The starting design was an 88-residue minibinder that set its strands and loops against a CoA-binding domain-containing protein. All structures and binding effects described here are computational predictions, and none has been checked by experiment.

Target: MATQTTARNFFTLPLFASSGLAYLDYVDGSAVHAWYLSHGLDVTPINPGSSQVTVHKTDYATLPNLSALPSPRQTAVSIITPPAVTRAVLDEARKLGIPAVWMQPGTFDDAVLELALADGAFETVVYGDGGCGGEGWCVLVDGERALKEAGKL

Starting design: MKLRAYIMLNLGLTMVHASDGSGPPSPSSFEHDPDDPLKLSFYLPGSDRSKPTSIEELLADGWEIISRRDYGDPDLTSKIVRIELEKR

The two are predicted to dock like this:
Amino acid sequence: MATQTTARNFFTLPLFASSGLAYLDYVDGSAVHAWYLSHGLDVTPINPGSSQVTVHKTDYATLPNLSALPSPRQTAVSIITPPAVTRAVLDEARKLGIPAVWMQPGTFDDAVLELALADGAFETVVYGDGGCGGEGWCVLVDGERALKEAGKL
Amino acid sequence: MKLRAYIMLNLGLTMVHASDGSGPPSPSSFEHDPDDPLKLSFYLPGSDRSKPTSIEELLADGWEIISRRDYGDPDLTSKIVRIELEKR
Repeated sequence: MATQTTARNFFTLPLFASSGLAYLDYVDGSAVHAWYLSHGLDVTPINPGSSQVTVHKTDYATLPNLSALPSPRQTAVSIITPPAVTRAVLDEARKLGIPAVWMQPGTFDDAVLELALADGAFETVVYGDGGCGGEGWCVLVDGERALKEAGKL
Repeated sequence: MKLRAYIMLNLGLTMVHASDGSGPPSPSSFEHDPDDPLKLSFYLPGSDRSKPTSIEELLADGWEIISRRDYGDPDLTSKIVRIELEKR
């Protein structure tokens, strides 16, 4: 079960990625990407469906997938994808040695959780019920406190 | 239909989803200055993203605010307001 300590540990990593789809029925990566940028974090947006994400009228180039990241073993990933896509993202992240994932509300089902919580898959998994917003652990709602507790705010 | 909006005052960001639990949050937008958070543009859940709206426009279109809850640690820079809206 994810806790405040789980959320803090996510932000102990030096690099971040926001992995999401720009689609009408899901949280797109631009909101989470904007949050990272506003806190001065080194974040890379991942979106196979769009070559850019726009934040405050600035365009940022995306990478098509996690395997394009330069330092995956030093990167914590916020996941903003529907459950079927999240399964593929987690499989790729595990193979790359990505140590930490934060699954936004609505991004996982029981099958995705089984993969994420498998023994040895990830050092840190933020997911599920908790946080202060009533929708579960969300970086937009819960990230600033976790960032402060990691000594980075 | 009910909507739940999380307004991130320091980011000029609104995240909206249907309150009936019918899916993940819909996309947010950064289309204007955060000086007036009720005017912040966003797309409704399930829309084709061709026409953004705002809380102010929803109110003008007959939506009513049915609840408001303030979140956030007073010692932090982020302040979050959750607003629920309903159109009958």

Binder strand residues M8, M15 and I80 rested on the target's helical L140 and V141, while binder residues 76–78 lay along target E144, R145 and K148. On another side, binder prolines met the target loop around L24 and V27. Each mutant was built on, and compared with, the best design so far, called the template.

## Mutant 1: L13H, H17N, D75Y, S78D

Binder S78 hydrogen-bonded to target E144, L13 and D75 grazed target A31 and K148 respectively, and H17 had no steady partner. The modelled interaction got weaker, with no reliable placement of the binder. Aspartate beside E144 may have been repelled, though any of the four mutations could have contributed.

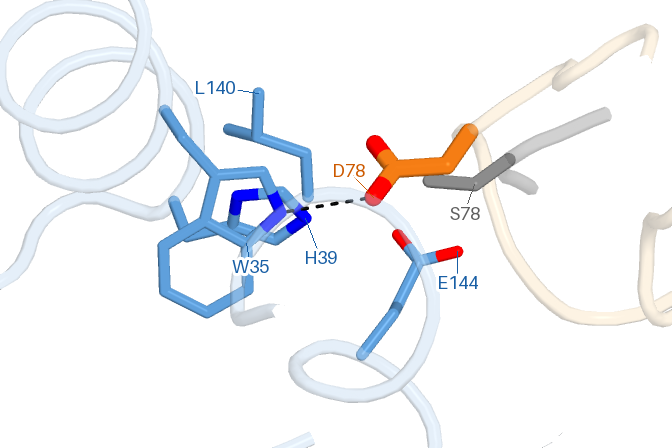
S78D near target W35, H39, L140 and E144, with the old side chain gray, the new one orange and target residues blue. Each close-up shows one of several predicted models, with close polar atoms joined by dashes; only those that persist from model to model count as bonds in the text.

## Mutant 2: S26G, L76K

Binder S26 brushed target L24 and V27, and L76 lay against target E144, R145 and K148. Predicted binding weakened, and the pose became uncertain. Lysine may have been unwelcome beside two positive residues, or glycine may have loosened its strand.

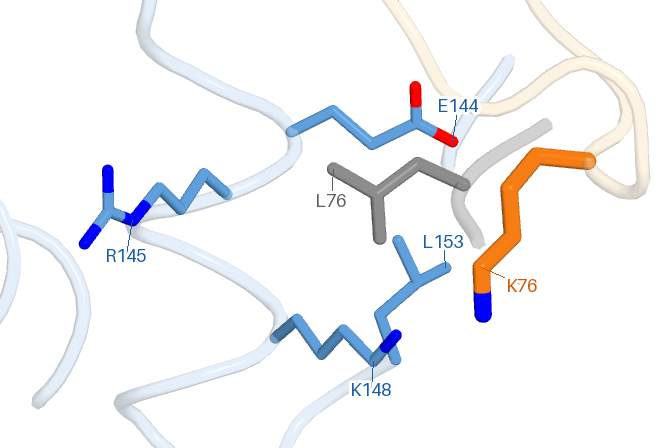
L76K with target E144, R145, K148 and L153.

## Mutant 3: R49K, D75T

Both binder loop residues were peripheral, R49 skimming target L24 and D75 target K148. The modelled interaction was essentially unchanged, and the template stayed. T75 hydrogen-bonded to K148 while K49 found no lasting partner, so a new bond at the rim brought no net gain.

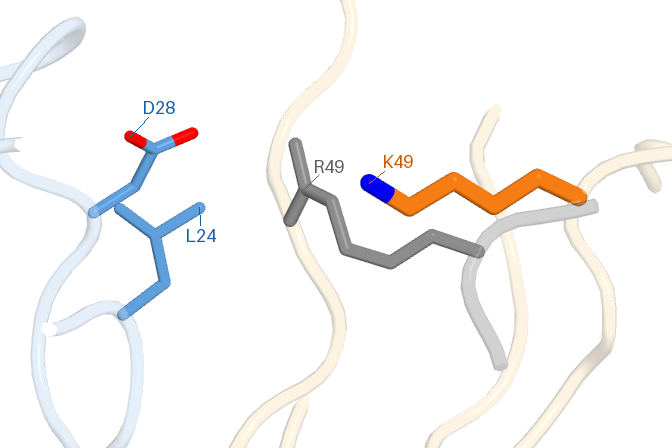
R49K with target L24 and D28.

## Mutant 4: P27V, R49E

Binder P27 sat against target L24, which R49 only brushed. Computed binding stayed about level, and the template was retained. The mutant could not be placed reliably, making this poor evidence that either mutation was harmless.

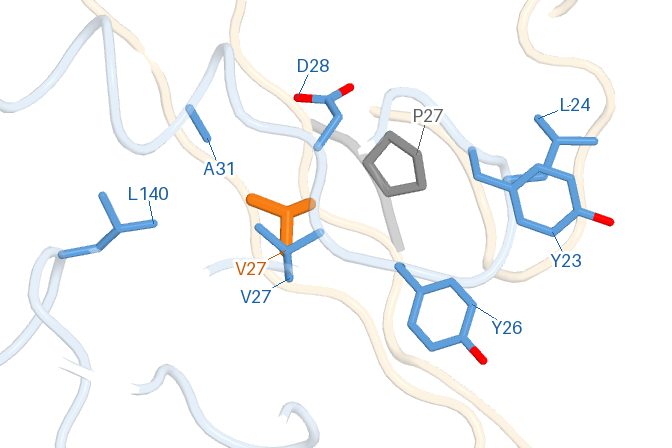
P27V overlaid on the template's pose, near target L24, V27 and A31.

## Mutant 5: L13K, H17Y

These mutations shared a binder strand, where L13 grazed target A31 and H17 made no consistent contact. The modelled interaction weakened, leaving no dependable pose. A charge may have suited the surface near A31 poorly, although the tyrosine was not tested separately.

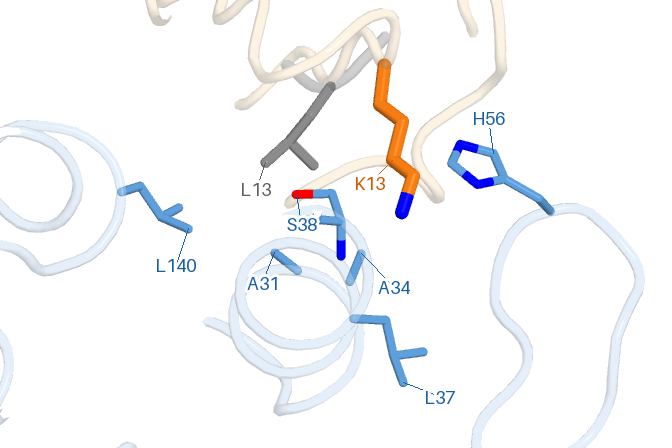
L13K overlaid on the template's pose, near target A31, A34 and L140.

## Mutant 6: M15Y, P27Q, K39S, T77P

Binder M15 touched target L140, P27 touched target L24, and T77 hydrogen-bonded to target E144; K39 had no steady contact. The modelled interaction grew stronger, and all four mutations entered the template.

The binder shifted. Y15 now lay against target A34, W35 and L140 and hydrogen-bonded to S38. Q27 reached target L140 and hydrogen-bonded to Q104, P77 rested on target E144 and L153, and S39 remained unengaged. Tyrosine and glutamine probably suited this mixed surface by combining packing with polar tips, but no single mutation could be credited.

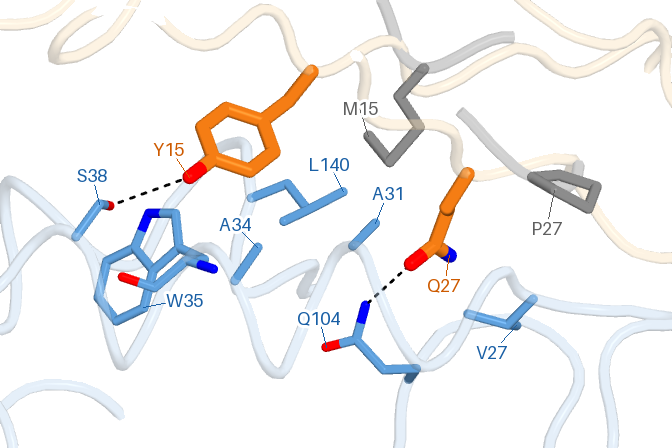
P27Q and M15Y, with the old binder overlaid on the new pose, near target A34, W35, S38, Q104 and L140.

## Mutant 7: L11F, L76E

Binder L11 leaned on target S38, and L76 still lay along target E144, R145 and K148. Predicted binding became much weaker, with no trustworthy pose. Since both charges at position 76 had now accompanied losses, leucine's fit against the aliphatic stems of those side chains may have mattered most. Phenylalanine could also have crowded S38.

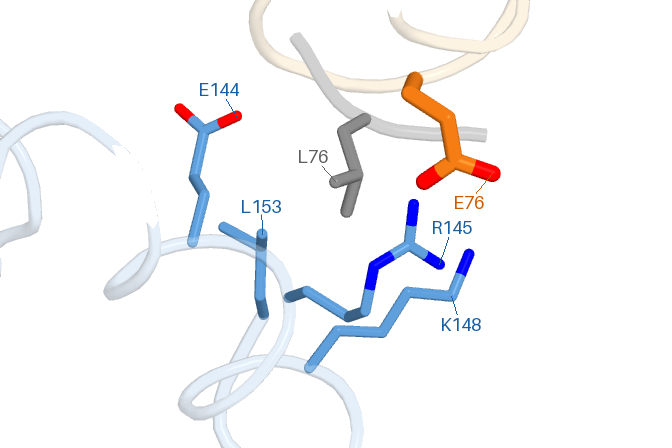
L76E overlaid on the template's pose, with target E144, R145, K148 and L153.

## Mutant 8: Y6K, M8L

On the binder's first strand, Y6 contacted target E135 and V141, and M8 covered target L140 and V141. The modelled interaction got weaker. L8 kept methionine's partners, while K6 left V141, salt-bridged to E135 and hydrogen-bonded to the target G133 backbone. Binder R4 lost its own bridge to E135, and Y15 its bond to target S38. Lysine seemingly displaced an existing ion pair while giving up the ring's packing.

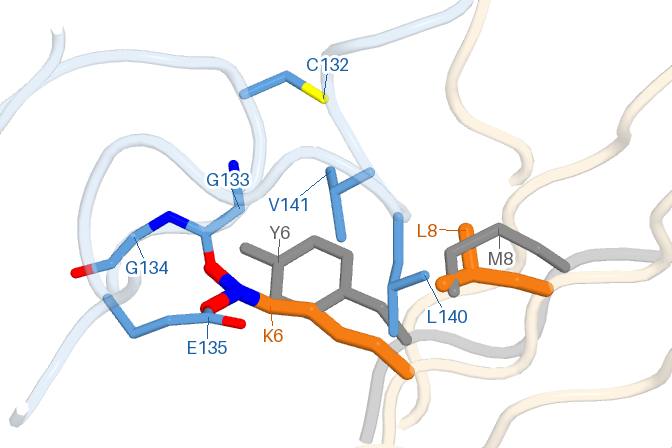
Y6K and M8L with target G133, E135, L140 and V141.

## Mutant 9: Q27K, E31D, D73T, L76M

Binder Q27 hydrogen-bonded to target Q104 and touched L140, E31 met target H56, D73 salt-bridged to target R145, and L76 lined the same helix. Computed binding weakened sharply, and no pose was convincing. Threonine could not preserve the salt bridge, nor lysine accept a hydrogen bond as glutamine can, but the cause remained unresolved.

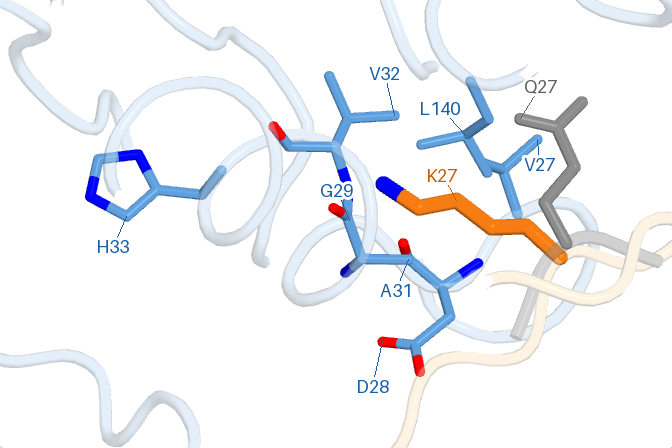
Q27K overlaid on the template's pose, near target D28, A31, V32 and L140.

## Mutant 10: Y15V, P25S, S29D, P77T

Binder Y15 spanned target A34, W35, S38 and L140, and P25 touched target P105. Binder S29 contacted target A31 and hydrogen-bonded to H56, while P77 met target E144 and L153. The modelled interaction was far weaker. In a shifted pose, V15 reached only target A31, S25 and D29 made glancing contacts, and T77 did not recover its original bonds. Shortening residue 15 plausibly removed an anchor, though several contacts disappeared together.

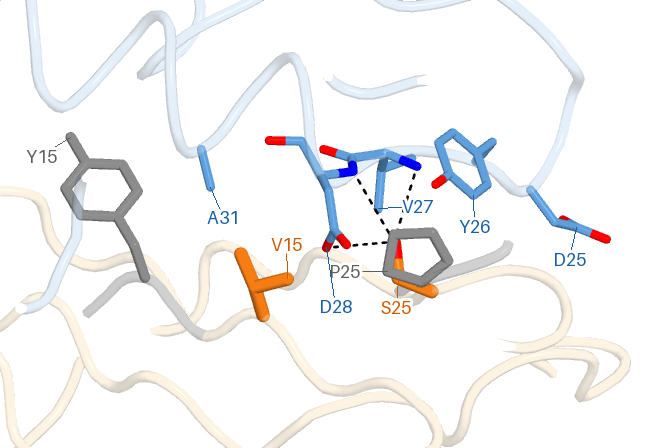
Y15V and P25S, with the old binder overlaid on the new pose, near target Y26, D28 and A31.

## Mutant 11: Y6E, D75L

Binder Y6 rested on target E135 and V141, and D75 hydrogen-bonded through its backbone to target K148. Predicted binding declined. E6 merely skimmed target G133 and G134, L75 only grazed K148, and binder Y15 lost target W35 and S38. As with lysine, losing the ring at position 6 was a likely cost, perhaps compounded here by repulsion from E135.

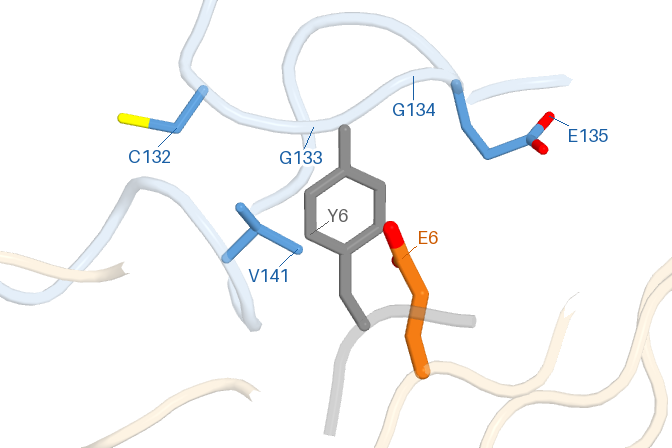
Y6E with target G133, G134, E135 and V141.

## Mutant 12: M8D, E84V

Binder M8 covered target L140 and V141, whereas E84 had no regular partner. The modelled interaction strengthened, and both mutations were carried forward.

Neither new residue held a steady contact, but the binder moved. Its Y6 gained target C138 and a hydrogen bond to the E135 backbone, and L13 gained target A31. Binder Y15 now sat among target V32, I80, Q104 and P105, with Q27 against A31 and V32. Removing methionine may have let the strands settle differently, although the contacts did not establish which mutation was responsible.

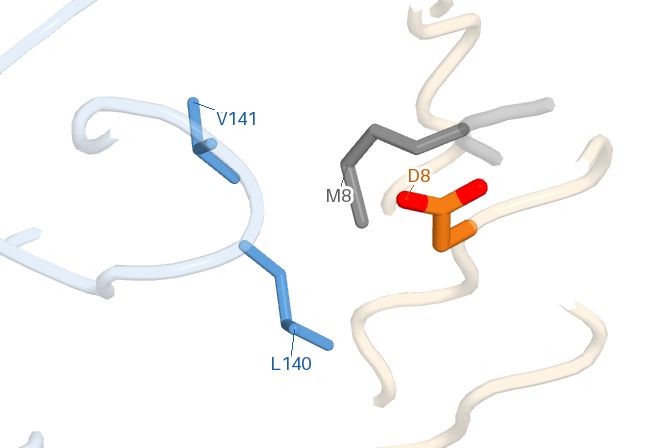
M8D with target L140 and V141.

## Mutant 13: L13F, S29Y

Binder L13 nestled against target A31, A34 and W35, and S29 hydrogen-bonded to target D28 and H56. Computed binding became much weaker. F13 lost W35, while Y29 kept the backbone pairing with D28 but lost serine's other hydrogen bonds. Binder R49 also left target L24. The rings may have been too bulky for these close fits.

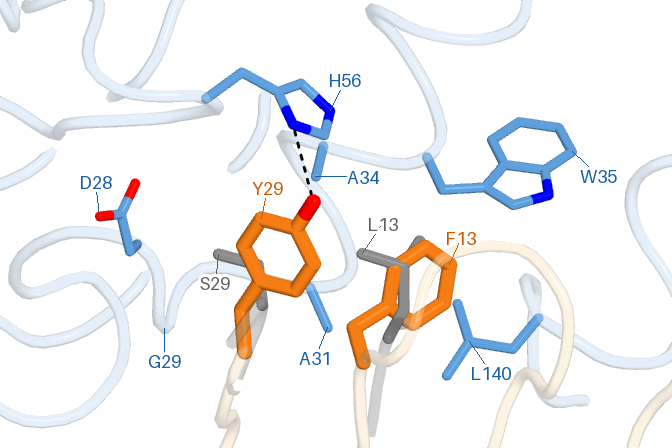
L13F and S29Y with target D28, A31, A34, W35 and H56.

## Mutant 14: Y15A, Y43L

Binder Y15 lay among target V32, I80, Q104 and P105, hydrogen-bonding to the P105 backbone; Y43 just brushed target V27. The modelled interaction weakened greatly. L43 still brushed V27, but A15 only grazed target L140, and binder Y6 lost target C138. Together with the valine mutant, this suggested that small residues could not fill the tyrosine's site.

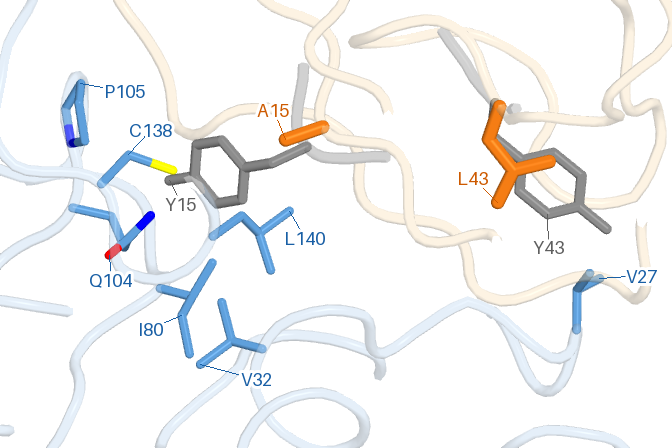
Y15A and Y43L with target V27, V32, I80, Q104 and P105.

## Mutant 15: L13P, Q27Y

Binder L13 contacted target A31, A34 and W35. Binder Q27 tucked against target S30, A31, V32 and I80, hydrogen-bonding to the A31 and V32 backbone. Predicted binding was weaker, and the pose shifted. P13 touched only target H56, while Y27 met target I80 and L140 and hydrogen-bonded to Q104 and the P105 backbone. These contacts apparently did not repay those lost, and proline may also have distorted its strand.

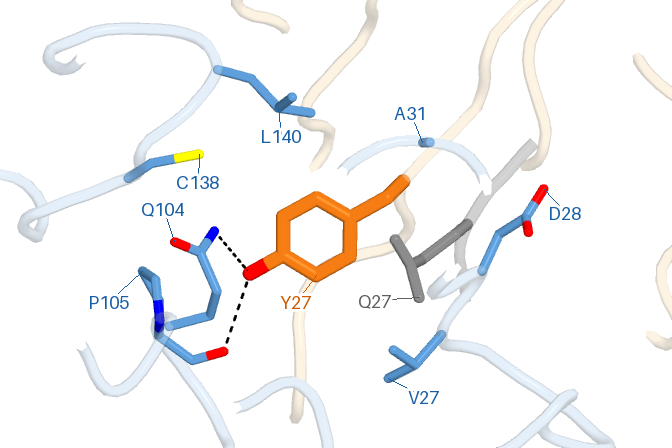
Q27Y with target A31, Q104, P105 and L140.

## Mutant 16: R69F, Y71E

Binder R69 salt-bridged to target E135, and Y71, on the same strand, contacted target C132 and V141. The modelled interaction got stronger, and both mutations were kept. F69 had no steady partner and E71 retained only C132, while binder R82 gained C132 and V141. R82 may have used space vacated by the tyrosine, but the contacts did not clearly explain the gain, especially as binder D8 now approached the like-charged target E144.

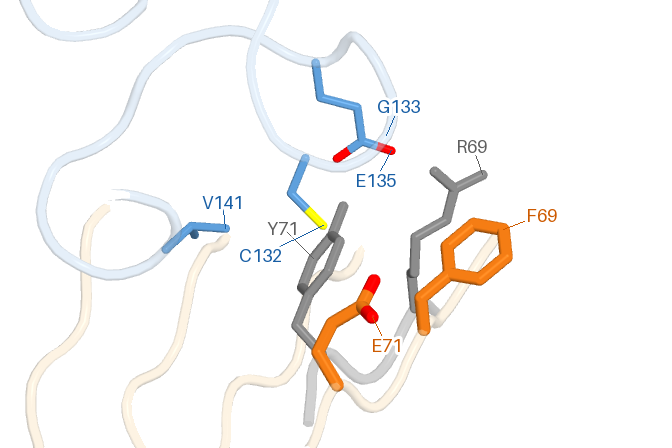
Y71E and R69F with target C132, G133, E135 and V141.

## What the predictions favored

The best design carried M8D, M15Y, P27Q, K39S, R69F, Y71E, T77P and E84V. Its predicted binding was far stronger than the start's, with a confidently modelled interface.

Final design: MKLRAYIDLNLGLTYVHASDGSGPPSQSSFEHDPDDPLSLSFYLPGSDRSKPTSIEELLADGWEIISRFDEGDPDLPSKIVRIVLEKR

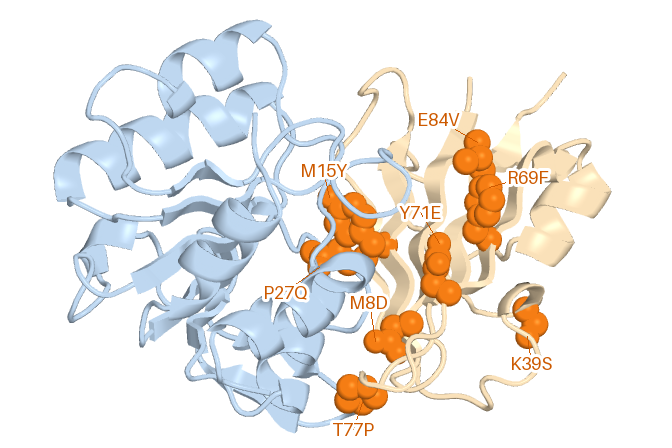
The whole final complex, with the target pale blue, the binder pale orange and side chains differing from the start as orange spheres.

The predictions favored a core of uncharged binder side chains: tyrosine at 15 against target I80, Q104, P105 and L140, tyrosine at 6 against target C138 and V141, and leucine at 13 against target A31, A34 and W35. Glutamine at binder position 27 bonded to the target's A31 and V32 backbone, and a small serine at 29 fitted beside target H56.

Around that core, the favored model paired binder R4 and R82 with target E135, and binder D73 with target R145. It kept binder L76 along the target's E144–K148 stretch, with S78 hydrogen-bonding to E144.

Because mutations always came in groups, the warnings were inferences. The predictions argued against shrinking binder residue 15, placing a charge at 6 or 76, replacing leucine at 13, adding bulk at 29, or putting an acid at 78 beside target E144.